User: A phenylalanine on a loop of this TfoX/Sxy family protein from Arthrobacter sits among side chains from all three CDRs of a nanobody binder and its framework.

Target: MNDDDAARRRAQRAEAGARLERLAGGLLEHAGVGRTTMFGSAAISVNGKLFALLDREGRLMVKVPAVRAAHLVAEGTAVAARIGRGTAREWVSIEPEESGTADQDREWSALLLEAYDYAVRLQADSSDAAPD

Starting binder: QVQLQESGGGLEQAGDSLRLSCAASGLTFSIDIMGWFRQAPGKEREFVAYIESDTGSTYYTNSVKGRFTISRDNAKNTVYLQMNSLKPEDTAVYYCARQLIYLRGGDLYSTIYWGQGTQVTVSS

The two are predicted to dock like this:
């Protein structure tokens, strides 16, 4: 076991969490937008449905249209997100840098806004709130 | 249905050790994080430590680093908090908590479950 590697990953995930909360600050002021920060994990929702979170490796996961997700994967910006033992066509993961940069802040901010807009659009298009 | 059962609380003297256990029931899915919060009399509930089931990754609040160790036995679905070098300020009700994040119908959901709590009292 390598204690330095484990400590490095924990620090990296903590910095990613702080970055997510900082960059989502404006969105958190919108009606229906909320967050879960219970175990140092940051996850952002609108009307109870998550649209952004960190995975266990500190990657930013966002929900975007499937065509957009495929484009992000094809250009190497993101990978298909792993959600436990499954994947979803509309979720992608973006690796954090060891320390945040202005470029990554812009990338995360743009994707967060895109995911928020998508989540709002999906809810406006659907009369069914609960899955079945 | 997810249920959490804490055990192991008690009365100890400063400098002593105590081990808390939290047994979880119910199915686990995508992201499964278990941990401990504590609430001292007259104060708000505060985070203590967590462990993620898949990676074993742990995190501790600063006041317990080096003294407390969280661990998980995945076969028993049980989380432990080893509390060494106890101080009077560790006196609190300790709550086990479990955060599940799962995929349903293309959406991610987060659900938090709480145990009943177990009293830890540390006298000087």
């Amino acid at each position: 076991m390598n204690d330095d590697d484990a400590a490095r990953r924990r620090a990296q995930r903590a910095e990613a969490g702080a970055r997510l909360e900082r960059l989502a600050g404006g969105l958190l002021e919108h009606a229906g937008v909320g967050r879960t920060t219970m175990f140092g994990s940051a996850a952002i929702s609108v009307n109870g449905k998550l649209f952004a979170l960190l995975d266990r490796e500190g990657r930013l996961m966002v929900k975007v249209p499937a065509v957009r997700a495929a484009h992000l994967v094809a250009e190497g910006t993101a990978v298909a997100a792993r959600i436990g033992r499954g994947t979803a066509r509309e979720w992608v993961s973006i690796e954090p840098e060891e320390s945040g940069t202005a470029d990554q802040d812009r990338e995360w901010s743009a994707l967060l806004l895109e995911a928020y807009d998508y989540a709002v659009r999906l809810q406006a298009d659907s009369s069914d709130a609960a899955p079945d | 249905q997810v249920q959490l059962q804490e055990s192991g609380g008690g009365l100890e003297q400063a400098g002593d050790s105590l081990r808390l256990s939290c047994a979880a029931s119910g199915l686990t899915f995508s992201i499964d994080i278990m941990g401990w919060f504590r609430q001292a009399p007259g104060k708000e509930r505060e985070f203590v430590a967590y462990i993620e089931s898949d990676t074993g990754s742990t995190y501790y609040t600063n006041s317990v680093k080096g003294r407390f160790t969280i661990s998980r036995d995945n076969a028993k679905n049980t989380v432990y908090l080893q509390m060494n070098s106890l101080k009077p300020e560790d006196t609190a009700v300790y709550y086990c908590a479990r955060q599940l994040i799962y995929l349903r119908g293309g959406d991610l959901y987060s659900t938090i479950y709480w145990g009943q709590g177990t009293q830890v009292t540390v006298s000087s």

Expert: That is the target's Phe39, numbering each chain sequentially rather than by an antibody scheme. All structures and outcomes here are computed predictions, untested by experiment.

User: In the binder's CDR3, Ser110 grazes the target's Thr36 and Leu50, and Ile112 rests on its Met38. True or false: p.Ser110Ala with p.Ile112Tyr would boost affinity.

Expert: True, predicted affinity rises, making this mutant the parent. Ala110 packs against Leu50, while Tyr112 keeps Met38 and hydrogen-bonds to Thr36. Either could help on this largely nonpolar patch.

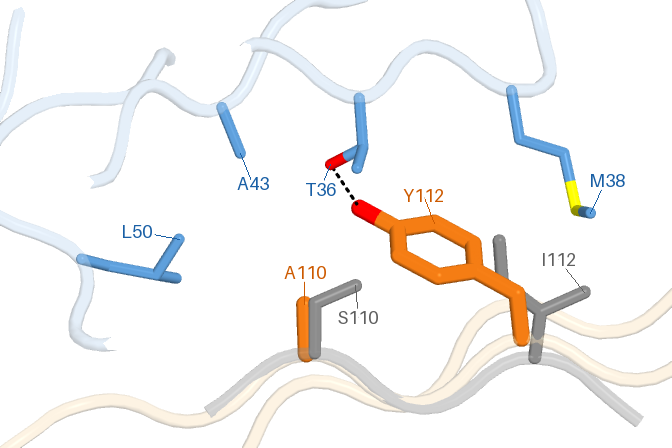
p.Ser110Ala and p.Ile112Tyr beside target Thr36, Met38 and Leu50, with old side chains gray, new ones orange and target residues blue. In every panel, a dashed line is a polar contact in that particular model; a bond that most other predictions lack is treated as absent in the text.

User: CDR1's Gly35 brushes the target's Phe39, and CDR2's Asp54 salt-bridges its Arg56. Could p.Gly35Lys with p.Asp54Arg strengthen binding?

Expert: No, predicted binding falls sharply, so the parent stays. No reliable pose emerges. Lysine may crowd Phe39, and arginine may repel Arg56.

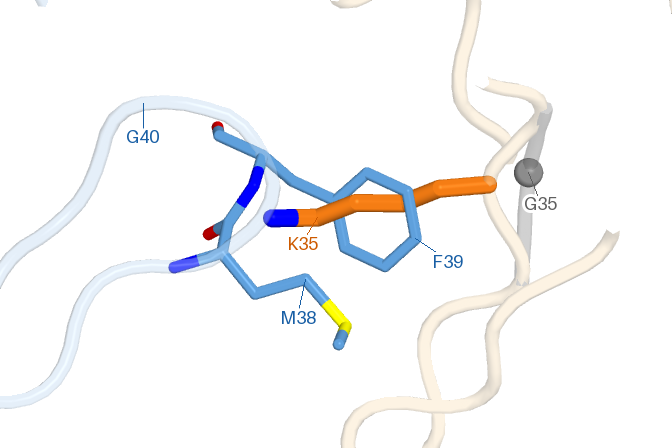
p.Gly35Lys overlaid on the parent's pose, near target Met38 and Phe39.

User: Like Gly35, CDR3's Arg98 skims the target's Phe39, and also its Met38. Is p.Gly35Met with p.Arg98Thr a good idea?

Expert: Bad idea; modelled binding drops steeply, with no dependable placement. Methionine is uncharged, so bulk at 35 may be the trouble, though the threonine could contribute.

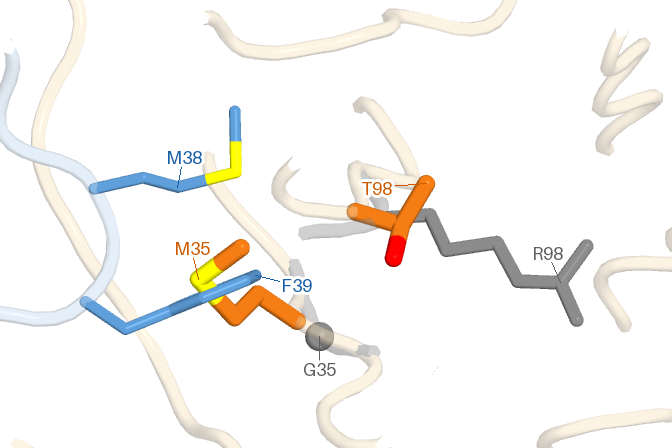
p.Gly35Met and p.Arg98Thr overlaid on the parent's pose, near target Met38 and Phe39.

User: CDR2's Tyr50 touches the target's Phe39 and hydrogen-bonds its Arg13. In CDR3, Gly106's backbone bonds to target Lys63 and Trp91, while Thr111 has no lasting contact. How do p.Tyr50Met, p.Gly106Ser and p.Thr111Lys alter recognition?

Expert: Predicted recognition improves, and this becomes the parent. Met50 gives up Arg13 but lies against Phe39 and the target's Arg56. Ser106 keeps the backbone bonds and adds hydrogen bonds to target Lys63 and Glu90, a plausible source of the gain. Lys111 stays unengaged.

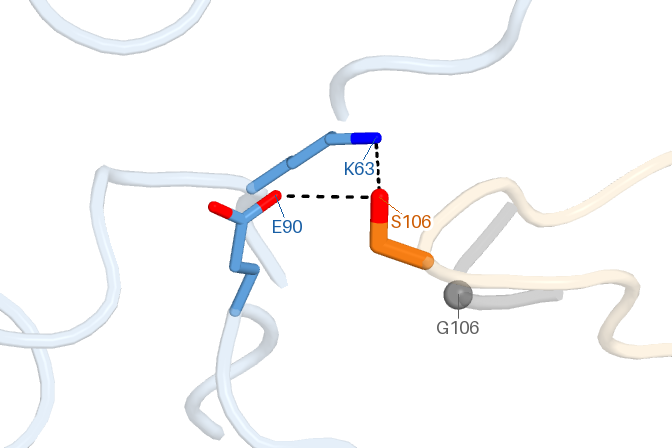
p.Gly106Ser with target Lys63 and Glu90.

User: CDR2's Tyr59 hydrogen-bonds the target's Arg56 and Glu57; CDR3's Tyr102 holds nothing steadily. True or false: p.Tyr59Glu with p.Tyr102Ile would raise affinity.

Expert: True, computed affinity climbs, and both changes carry forward. Glu59 forms salt bridges with the target's Arg13 and Arg56, so an acid seems to suit this positive patch. Ile102 makes no stable contact.

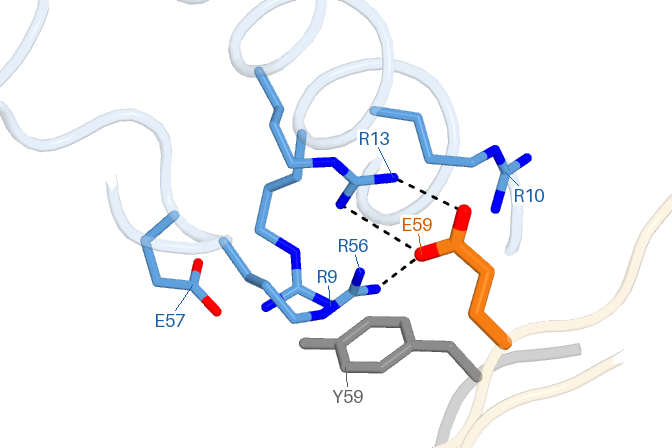
p.Tyr59Glu with target Arg13, Arg56 and Glu57.

User: CDR1's Met34 grazes the target's Phe39, CDR3's Gln99 packs against it, and Asp107 salt-bridges target Lys49 and Lys63. Could p.Met34Leu, p.Gln99Asn and p.Asp107Tyr tighten binding?

Expert: No, binding is predicted to weaken greatly. Leu34 and Asn99 still reach Phe39. Tyr107 leans on both lysines and the target's Leu122 but cannot pair with their charges, the likeliest cost.

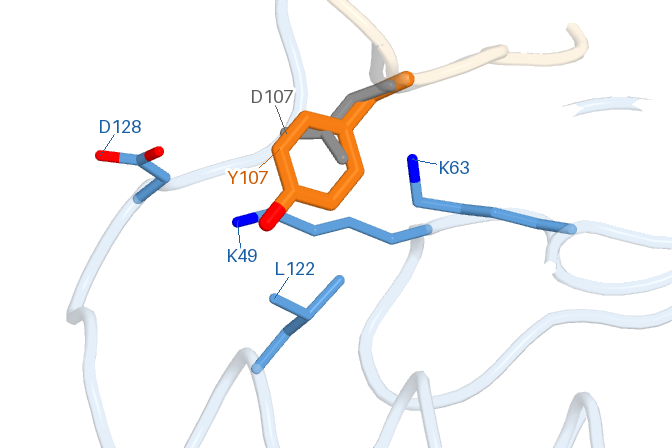
p.Asp107Tyr with target Lys49, Lys63 and Leu122.

User: Binder Met34 and CDR3's Tyr113 lightly touch the target's Phe39 and Met38, respectively. Good idea or bad: p.Met34Trp with p.Tyr113Ile?

Expert: Bad idea; predicted binding drops. Both contacts stay faint, and the binder's Ser30 loses its backbone bond to target Gly84. The local contacts don't explain why.

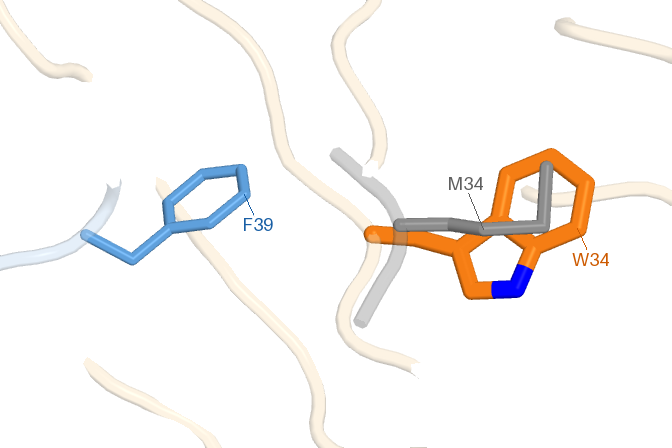
p.Met34Trp near target Phe39.

User: CDR1's Ile33 packs against the target's Phe39 and Arg56, and binder Ala110 against its Leu50. How do p.Ile33Asn and p.Ala110Lys alter recognition?

Expert: Modelled recognition worsens severely, leaving no trustworthy pose. Both changes put polar groups against hydrophobic side chains, so either may be responsible.

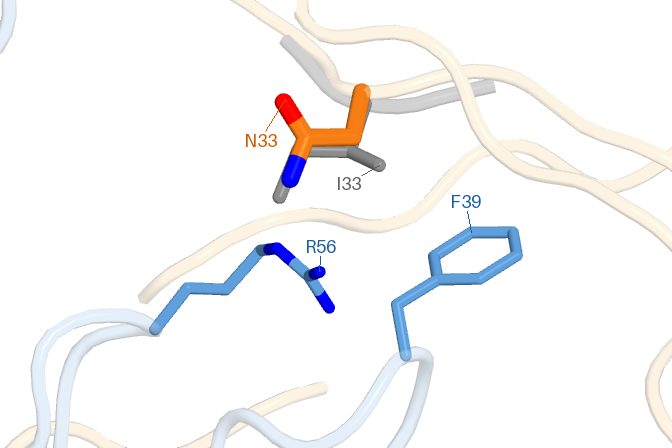
p.Ile33Asn overlaid on the parent's pose, near target Phe39 and Arg56.

User: Binder Gly35 borders the target's Phe39, and Ala110 rests on its Leu50. True or false: p.Gly35Ala with p.Ala110Gly would boost affinity.

Expert: False; predicted affinity plunges. Ala35 presses on Phe39, but the framework's Phe47 loses that ring, and binder Phe37 and Ala97 lose the target's Met38. Gly110 scarcely reaches Leu50. Even a methyl at 35 may keep Phe39 from seating properly.

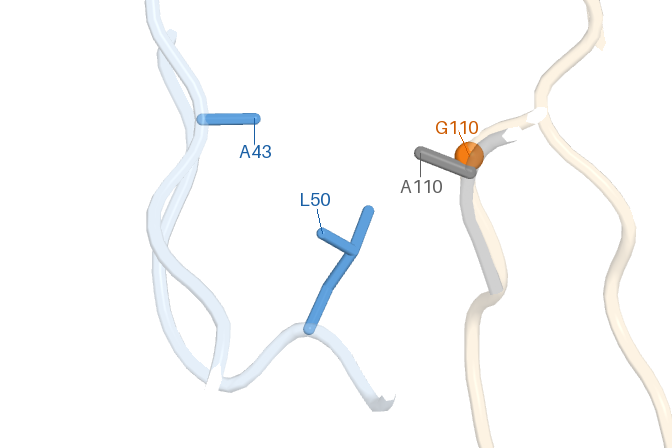
p.Ala110Gly with target Ala43 and Leu50.

User: CDR3's Tyr109 lies against the target's Lys49 and Pro131, and Gly35 skims its Phe39. Could p.Gly35Tyr with p.Tyr109Lys improve binding?

Expert: No, it likely weakens binding greatly, and the pose is uncertain. Tyrosine may fill the space Phe39 needs, while lysine could repel Lys49.

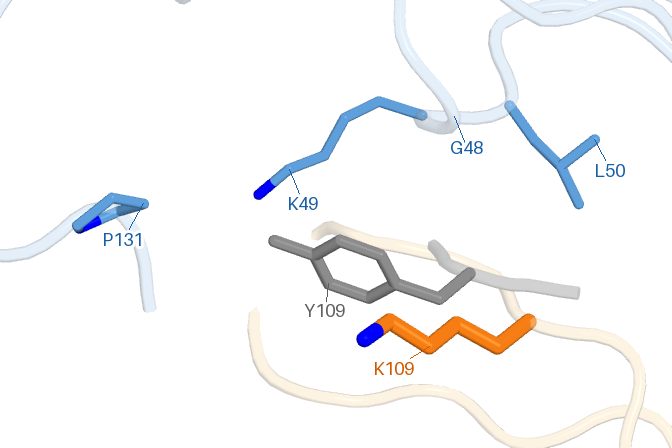
p.Tyr109Lys with target Lys49 and Pro131.

User: CDR1's Ile31 brushes target Ile83 and Gly84, binder Arg98 skims target Met38 and Phe39, and Tyr109 meets target Lys49 and Pro131. Are p.Ile31Val, p.Arg98Asn and p.Tyr109Phe a good idea?

Expert: Bad idea; computed binding declines. Phe109 keeps its partners and adds the target's Ala130, and Asn98 remains peripheral. Val31 loses contact, as does neighbouring Ser30, so a looser CDR1 may be the cause.

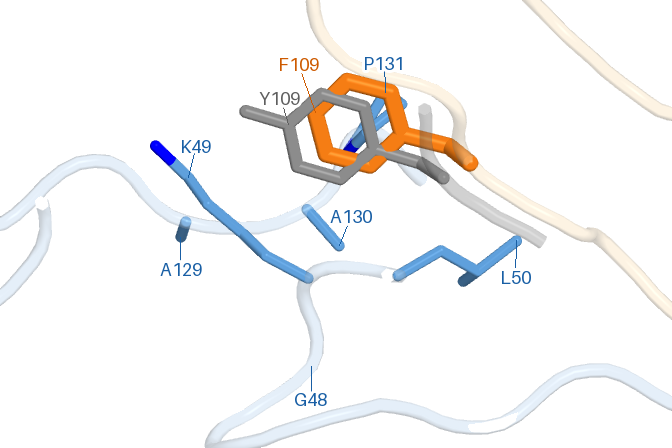
p.Tyr109Phe with target Lys49, Ala130 and Pro131.

User: Binder Glu59 pairs with the target's Arg13 and Arg56, and Ala110 packs against its Leu50. How do the reversions p.Glu59Tyr and p.Ala110Ser alter recognition?

Expert: Predicted recognition suffers badly. Tyr59 finds no steady partner, and Ser110 only grazes target Thr36 and Leu50. This supports the earlier gains without separating the salt bridges from the packing.

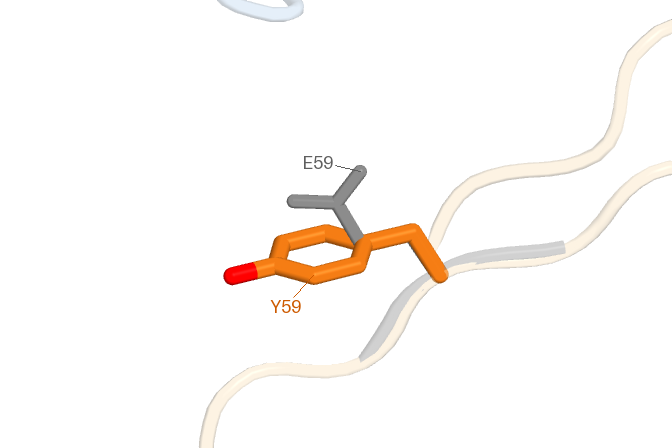
p.Glu59Tyr with the old binder overlaid on the new pose and no target residue near enough to draw.

User: Binder Gly35 edges the target's Phe39, and Ser106 hydrogen-bonds its Lys63, Glu90 and Trp91. True or false: p.Gly35Asn with p.Ser106Met would raise affinity.

Expert: False; modelled affinity falls steeply, and the pose shifts. Asn35 makes no lasting contact. Met106 keeps the backbone bonds and lies along target Ala88 to Glu90, but lacks the hydroxyl's bonds. Crowding at 35 may again contribute.

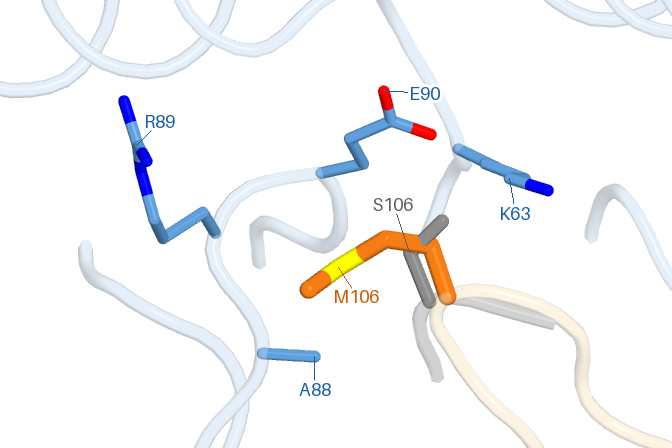
p.Ser106Met with target Lys63, Ala88, Arg89 and Glu90.

User: Binder Asp54 now grazes the target's Gly84 and Arg85. CDR3's Leu108 bonds backbone to backbone with target Leu50 and nestles among Leu50, Ile83 and Trp91. Could p.Asp54Tyr with p.Leu108Arg boost binding?

Expert: No, predicted binding is far weaker. Tyr54 loses touch. Arg108 keeps leucine's contacts but brings a charge into a hydrophobic pocket, which is probably costly, and binder Ser106 loses its backbone bond to target Lys63.

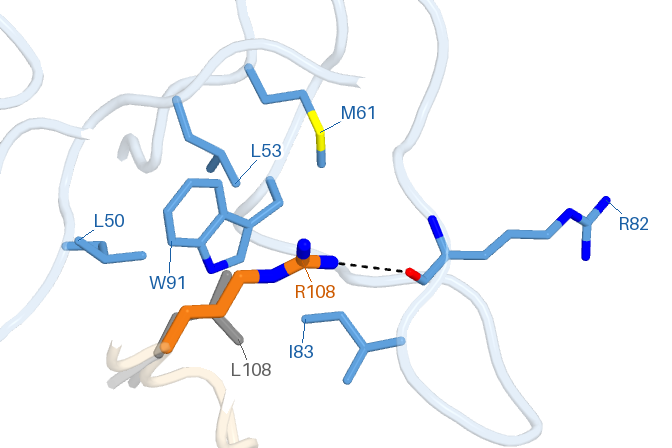
p.Leu108Arg with target Leu50, Ile83 and Trp91.

User: CDR1's Ser30 touches the target's Ile83 and backbone-bonds its Gly84. Binder Ala110 meets target Leu50, and Tyr113 brushes target Met38. Good idea or bad: p.Ser30Gly, p.Ala110Arg and p.Tyr113Trp?

Expert: Bad idea; expected binding drops. Gly30 loses the backbone bond, and Trp113 has no steady contact. Arg110 leaves Leu50 for the target's Thr36 and Ala43, hydrogen-bonding to the threonine, which apparently does not compensate.

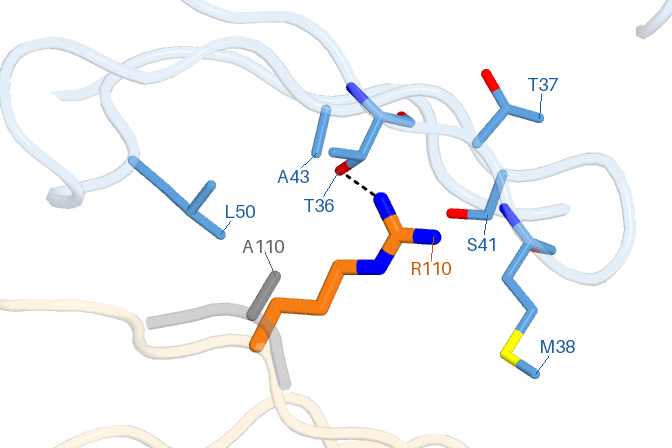
p.Ala110Arg with target Thr36, Ala43 and Leu50.

User: Which design comes out best?

Expert: The parent carrying p.Tyr50Met, p.Tyr59Glu, p.Tyr102Ile, p.Gly106Ser, p.Ser110Ala, p.Thr111Lys and p.Ile112Tyr. It is predicted to bind far better than the start, with moderate confidence in the interface.

Final binder: QVQLQESGGGLEQAGDSLRLSCAASGLTFSIDIMGWFRQAPGKEREFVAMIESDTGSTEYTNSVKGRFTISRDNAKNTVYLQMNSLKPEDTAVYYCARQLIILRGSDLYAKYYWGQGTQVTVSS

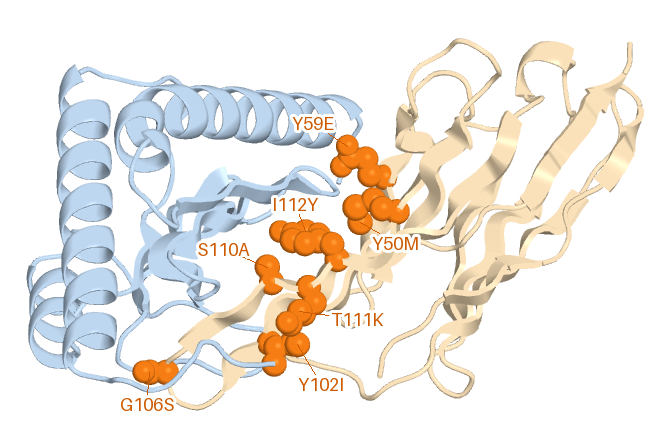
The final complex, target pale blue and binder pale orange, with side chains that differ from the start as orange spheres.

User: What does this target want from a binder?

Expert: The predictions favor a mostly hydrophobic cradle for the target's Met38 and Phe39, built from binder Ile33, Phe37, Phe47, Met50, Ala97, Gln99, Tyr112 and Trp114, with Gly35 leaving room. They favor Leu108 and a small, nonpolar Ala110 against target Leu50.

Around that core, they favor binder acids at 59, facing target Arg13 and Arg56, and at 107, facing target Lys49 and Lys63. Serine suits 106, bonding to target Lys63 and Glu90, and 30, beside target Gly84.

They disfavor any of the tested side chains at 35, loss of either acid, and polar or charged residues at 33, 108 or 110. Every mutant combines changes, so each single-position preference remains an inference.